How can a binder cover a patch of greasy side chains and exposed backbone while satisfying the charges beside it? That is the problem posed by this site on an ABM domain-containing protein from a marine metagenome, where helices and loops mix isoleucine, leucine, glycine and proline with acidic and basic residues.

Target sequence: MSVMVTVEFPLQPGKRDEFIGLLREALKDTRAYDGNESVDTLVEHGDTSVLLIEKWQTAEHHKAYHQWRIDTGLGELIGPFVSGAPIVRYFDSNIA

Starting design, a 63-residue minibinder that meets the site with two helices: SEEFYKALADLLRKLYKKGMAEIKKAYPEGSPEYDARMEALMDAYLRLMIAIMMAKREAKKQQ

All structures here are computed models, and the binding outcomes drawn from them are predicted, not measured. Each mutant is made from the baseline, the best design so far. Residues belong to the binder unless marked as the target's.

## Mutant 1

What does M53Y, on helix 2, do?

Result: The mutant comes out behind in the prediction. Met53 lies against target Glu76 and Gly79, whereas tyrosine touches target Gly79 and Pro80, an exchange that apparently does not pay.

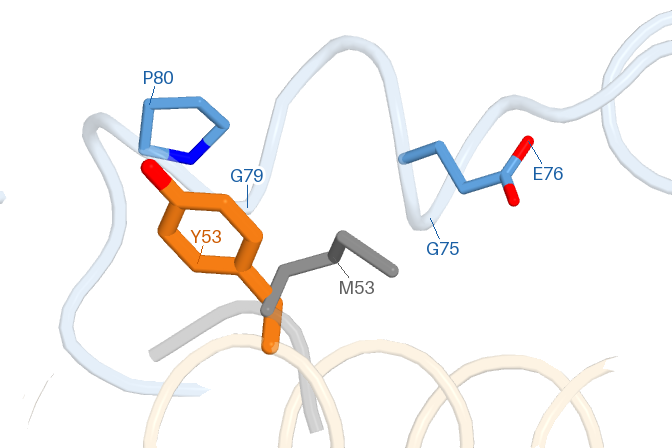
M53Y with target Gly75, Glu76, Gly79 and Pro80, with the old side chain gray, the new one orange and the target blue. Throughout, dashed lines are the polar contacts of just the one model drawn; the text goes by what most predictions agree on, which may be fewer bonds.

## Mutant 2

How does R13M on helix 1 fare with L46V on helix 2?

Result: This is expected to be a much weaker binder, and it has no reliable modelled position. In the baseline, Arg13 forms a salt bridge with target Glu76, and Leu46 rests on target Ile70 and Leu74. Removing the charge, shortening the hydrophobic side chain, or both could be responsible.

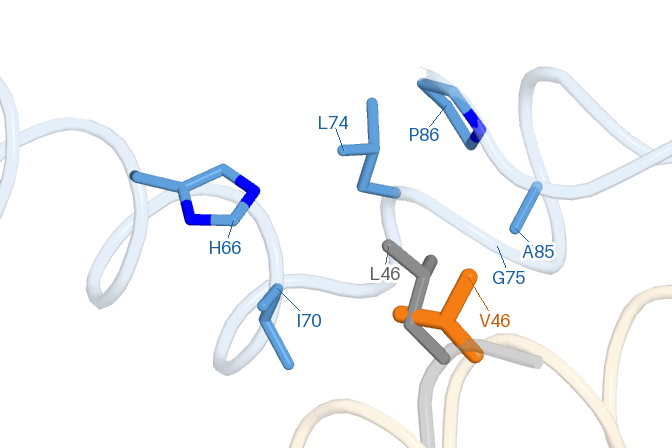
L46V with target Ile70, Leu74 and neighbours.

## Mutant 3

What if M42H accompanies M53Y on helix 2?

Result: The pair comes out ahead in the prediction, and both changes enter the baseline. His42 keeps methionine's contacts with target Gln67 and Ile70, while Tyr53 now reaches target Pro80 without giving up Glu76 or Gly79. Elsewhere, Tyr16 gains packing against target Asp71, and Met49 leaves target Gly75. Since M53Y alone falls behind, histidine appears to help in this pairing, though its effect without the tyrosine is unknown.

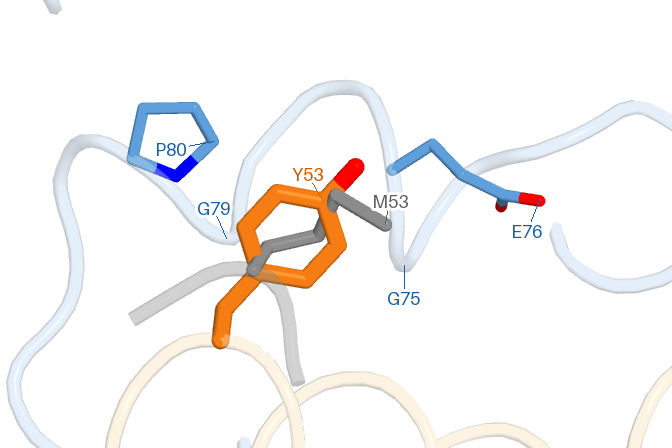
M53Y with target Gly75, Glu76, Gly79 and Pro80.

## Mutant 4

What happens with L46V alone?

Result: The prediction puts it far behind. Leu46 nestles against target Ile70, Leu74 and Pro86, but with valine the binder cannot be placed with confidence. Valine is shorter and branches next to the backbone, so it probably fills this hydrophobic patch poorly. This change could be enough to explain mutant 2.

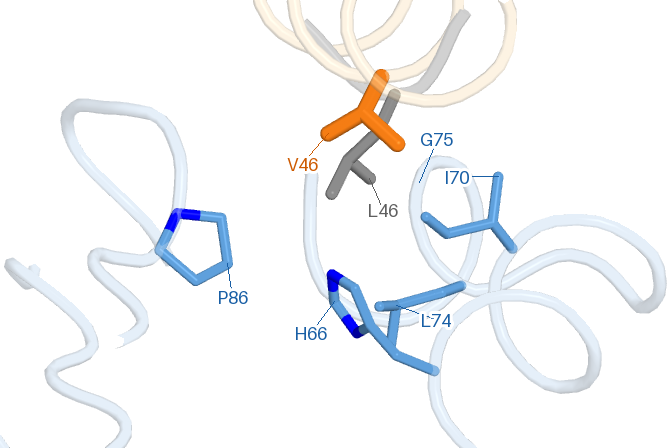
L46V laid onto the baseline pose, with target Ile70, Leu74 and Pro86.

## Mutant 5

Where do Y16W and K17E, on helix 1, leave the design?

Result: A much weaker binder is expected, with no dependable pose. Baseline Tyr16 touches and hydrogen-bonds to target Asp71, while Lys17 has no lasting contact. Tryptophan lacks the hydroxyl, and glutamate may repel the aspartate, but their effects cannot be separated.

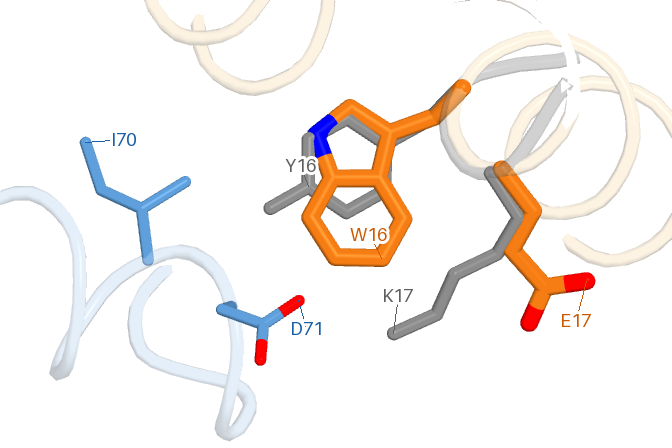
Y16W and K17E laid onto the baseline pose, with target Ile70 and Asp71.

## Mutant 6

What comes of E39Q and R57N, which neutralize two charges on helix 2?

Result: The mutant falls far behind in the prediction. Glu39 forms a salt bridge with target Lys63, whereas Gln39 finds no steady partner. Arg57 hydrogen-bonds to target Gln12, which the shorter asparagine only grazes. Ile50 also loses target Val82 and Gly84, and Tyr53 loses target Pro80, suggesting that changes at the edges can loosen the middle.

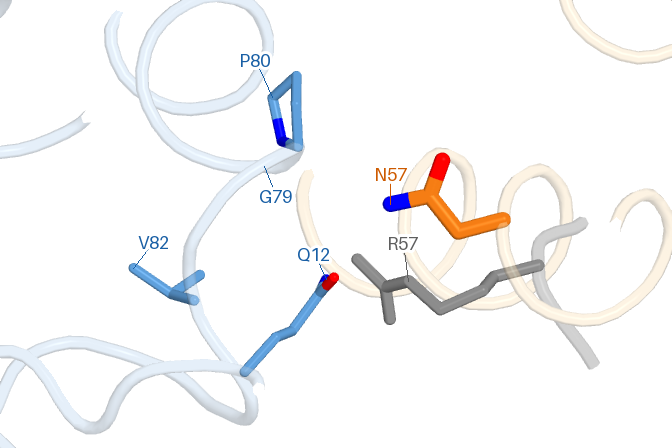
R57N with target Gln12, Gly79, Pro80 and Val82.

## Mutant 7

How does A9M, on helix 1, fare?

Result: It is expected to be a stronger binder and becomes the baseline. Neither alanine nor methionine touches the target consistently here, although Met49 regains target Gly75. The effect may be indirect, and the contacts do not clearly explain it.

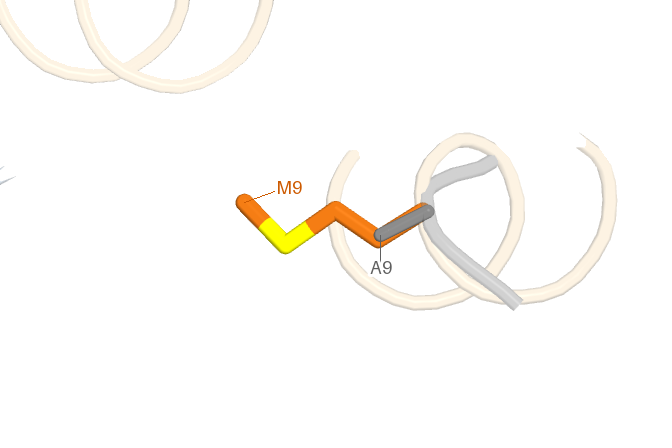
A9M, with no target residue close enough to be drawn.

## Mutant 8

What does R47Y do on helix 2?

Result: This mutant lands far behind in the prediction. Both side chains lean on Ala85 in a target loop, so the local contact offers no explanation. The salt bridge between Glu39 and target Lys63 disappears, which may contribute.

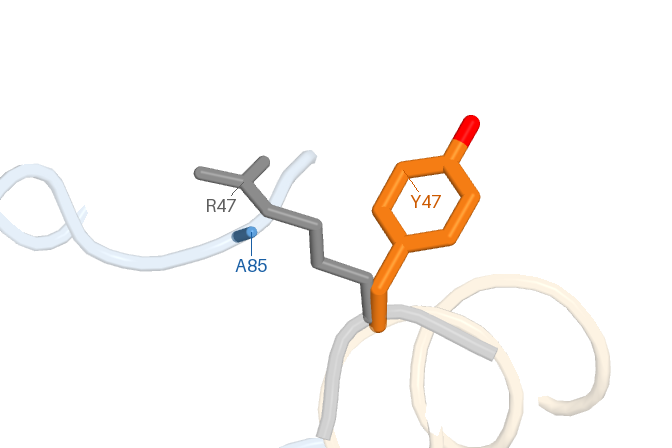
R47Y with target Ala85.

## Mutant 9

What happens with L46R?

Result: Much weaker binding is predicted, and the binder's placement becomes uncertain. Leu46 sits against target Ile70 and Leu74, which offer nothing to compensate for burying a charge. Together with valine, arginine suggests that this position needs both nonpolar character and a suitable shape.

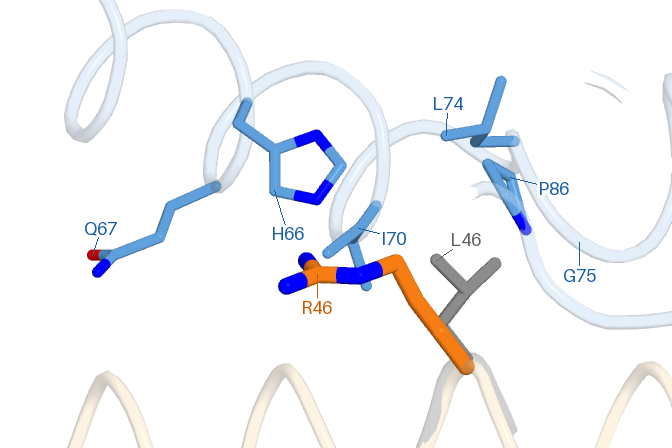
L46R laid onto the baseline pose, with target Ile70, Leu74 and neighbours.

## Mutant 10

How do R13W and E39S fare together?

Result: They come out far behind in the prediction, without a trustworthy pose. The changes remove the binder's half of two salt bridges, Arg13 with target Glu76 and Glu39 with target Lys63. Either loss could matter, as could tryptophan's bulk.

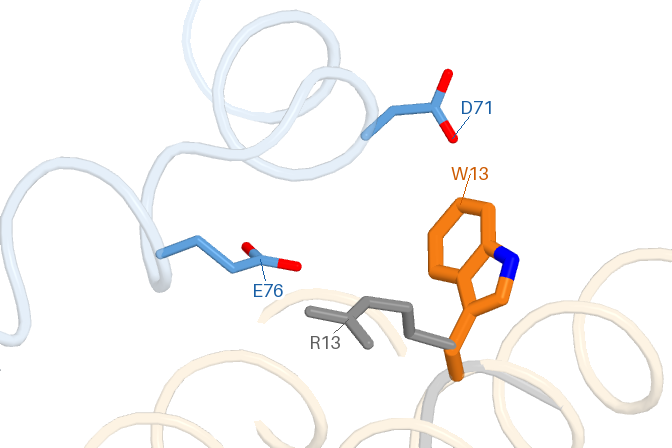
R13W laid onto the baseline pose, with target Asp71 and Glu76.

## Mutant 11

What comes of M49I, on helix 2?

Result: The prediction puts it ahead, and Ile49 joins the baseline. Like methionine, isoleucine covers target Gly75 and Glu76, and its stiffer shape may suit the backbone that glycine leaves exposed.

Other contacts shift too. Arg13 moves its salt bridge from target Glu76 to target Asp71 and hydrogen-bonds to that residue's backbone. Met9 now touches target Glu76, while Arg57 loses its hydrogen bond to target Gln12. The gain may therefore reflect a wider resettling.

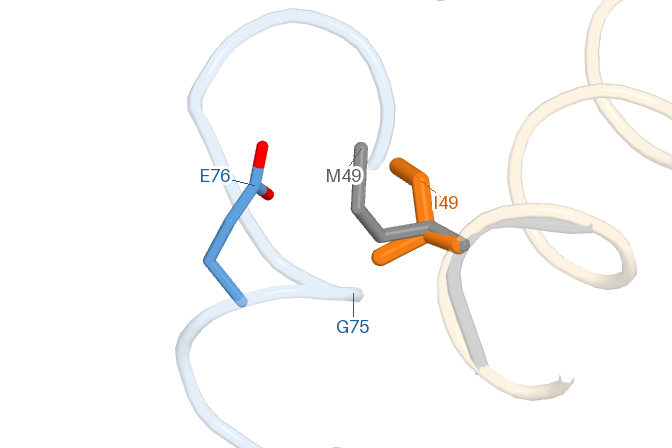
M49I with target Gly75 and Glu76.

## Mutant 12

Where do R13K and L46M leave the design?

Result: It is expected to be a far weaker binder. Lys13 only brushes target Asp71, which arginine holds in two ways. Met46 keeps leucine's contacts and adds target Gly75, and Tyr16 gains target Ile70. However, the salt bridges from Lys17 to target Asp71 and from Glu39 to target Lys63 vanish. Extra packing seems not to offset the polar losses, though neither change can be singled out.

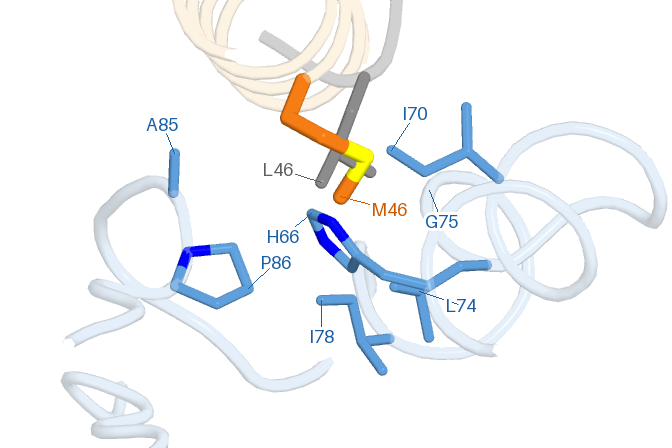
L46M with target Ile70, Leu74, Gly75 and Pro86.

## Mutant 13

What does K17R do on helix 1?

Result: It comes out about level in the prediction, so the baseline keeps Lys17. Both residues form a salt bridge with target Asp71, suggesting that either positive group serves.

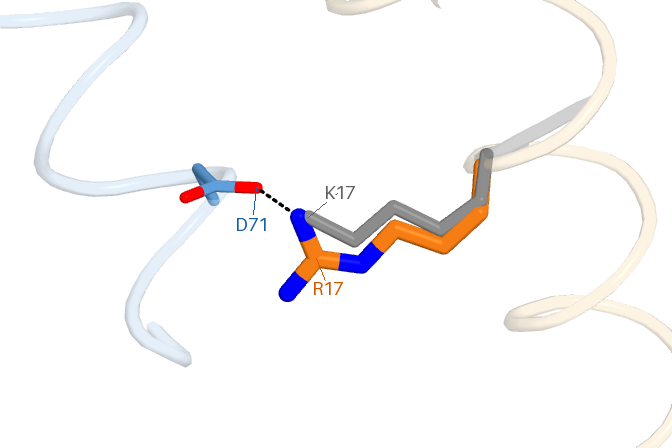
K17R with target Asp71.

## Mutant 14

How does R47I fare?

Result: A weaker binder is expected. Arg47 rests on target Ala85, which isoleucine scarcely reaches. Reach cannot be the whole story, since tyrosine keeps that contact and still falls behind. Arginine's flexibility or charge may matter.

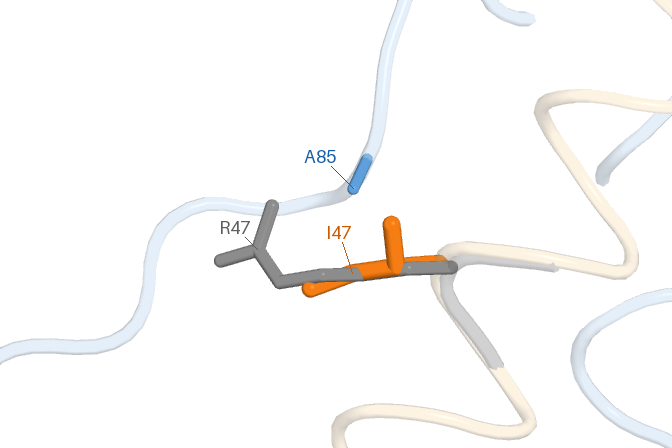
R47I with target Ala85.

## Mutant 15

What happens with R57Q?

Result: The mutant comes out far behind in the prediction. Arg57 lies along target Gln12 and hydrogen-bonds to the backbone of target Val82, whereas glutamine bonds only to target Gln12. His42 gains a hydrogen bond to target Gln67, but helix 1 loses Met9's contact with target Glu76, along with Arg13's salt bridge and Tyr16's packing at target Asp71. Arginine's long reach to the loop may help seat the whole binder.

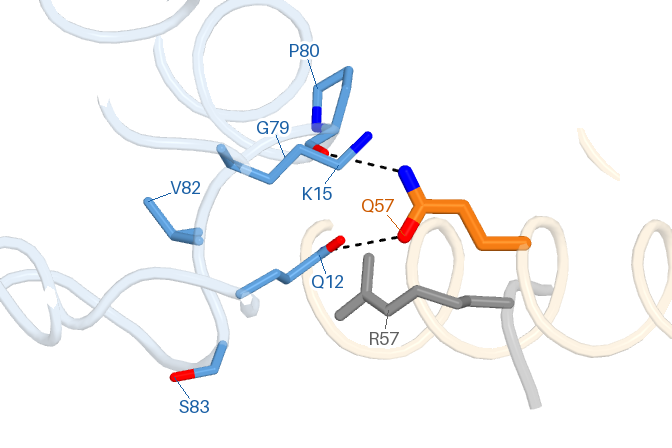
R57Q with target Gln12, Val82 and neighbours.

## Mutant 16

What comes of Y53R?

Result: Binding is expected to be weaker. Tyr53 spreads across target Glu76, Gly79 and Pro80, while arginine keeps only the proline. In this baseline, a flat ring seems to cover that surface better, and the added positive charge forms no salt bridge.

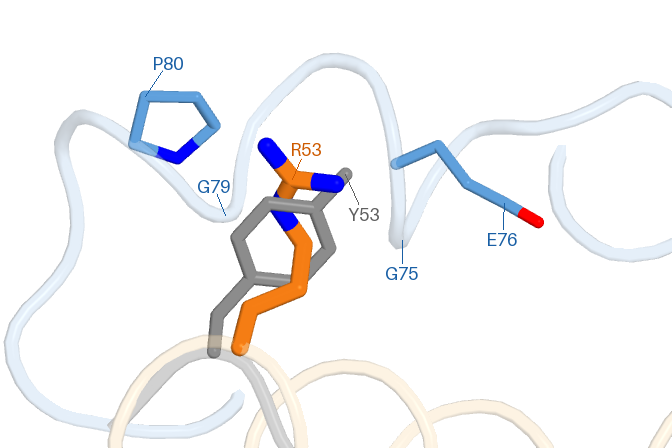
Y53R with target Gly75, Glu76, Gly79 and Pro80.

## Mutant 17

How do M9A and E39L fare together?

Result: The prediction leaves them far behind. Ala9 loses methionine's contact with target Glu76. Leu39 cannot replace glutamate's salt bridge to target Lys63 and merely skims target Gln67. A new hydrogen bond from Tyr45 to target Glu76 apparently does not compensate, and each change's share is unknown.

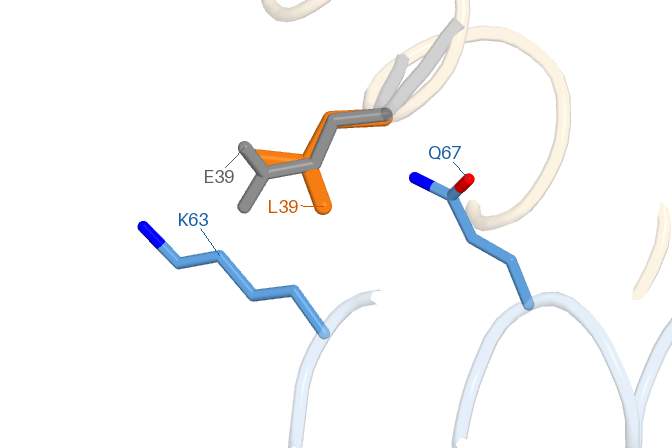
E39L with target Lys63 and Gln67.

## Mutant 18

What does Y16A do?

Result: This is expected to be a much weaker binder. Alanine loses tyrosine's hydrogen bond and packing with target Asp71. Arg13 also leaves that aspartate for target Glu76, which Met9 no longer touches. Hydrogen bonds appear from Tyr45 to target Glu76 and from Arg57 to target Gln12, but seem insufficient. Tyr16 may help hold helix 1 in place.

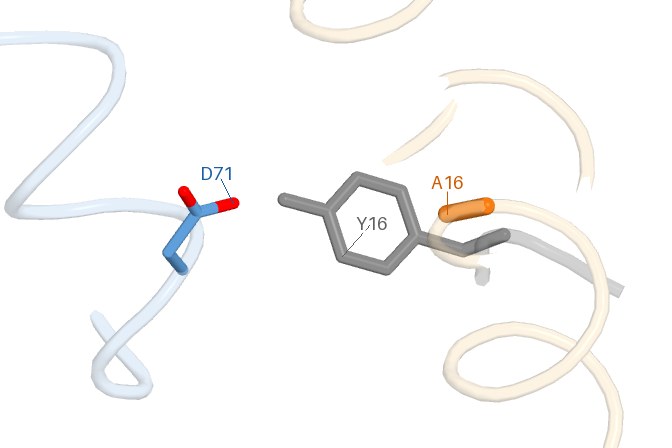
Y16A with target Asp71.

## What does this target want from a binder?

The best design overall is mutant 11, which carries A9M, M42H, M49I and M53Y. It comes out far ahead of the start in the prediction, with a confidently modelled interface.

Final sequence: SEEFYKALMDLLRKLYKKGMAEIKKAYPEGSPEYDARMEALHDAYLRLIIAIYMAKREAKKQQ

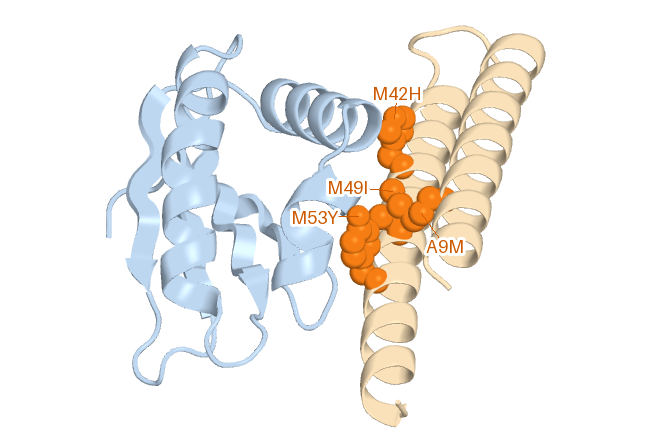
The whole final complex, with the target pale blue, the binder pale orange and side chains that differ from the start as orange spheres.

The predictions favor a closely fitted, largely hydrophobic centre on helix 2. Leucine suits position 46, against target Ile70, Leu74 and Pro86, and isoleucine suits position 49, over target Gly75 and Glu76. Tyr53 is favored in company with His42. Tyr45, Ile50 and Met54 also cover the target, but no mutant tests them.

Around that centre, the predictions favor complementary polar groups. Target Asp71 gathers Tyr16, Arg13 and either lysine or arginine at position 17. Arginines at 47 and 57 reach the target's loops, and Glu39 pairs with target Lys63. The case for Arg13 and Glu39 is less certain, because neither is changed alone. Methionine is preferred to alanine at position 9.

The changes to avoid, by these predictions, are valine or arginine at 46, removing the ring at 16, arginine at 53, tyrosine or isoleucine at 47, and a shorter amide at 57. Added contacts are no guarantee of progress: several mutants gain one while losing polar links to target Asp71 or Lys63, and come out far behind in the prediction.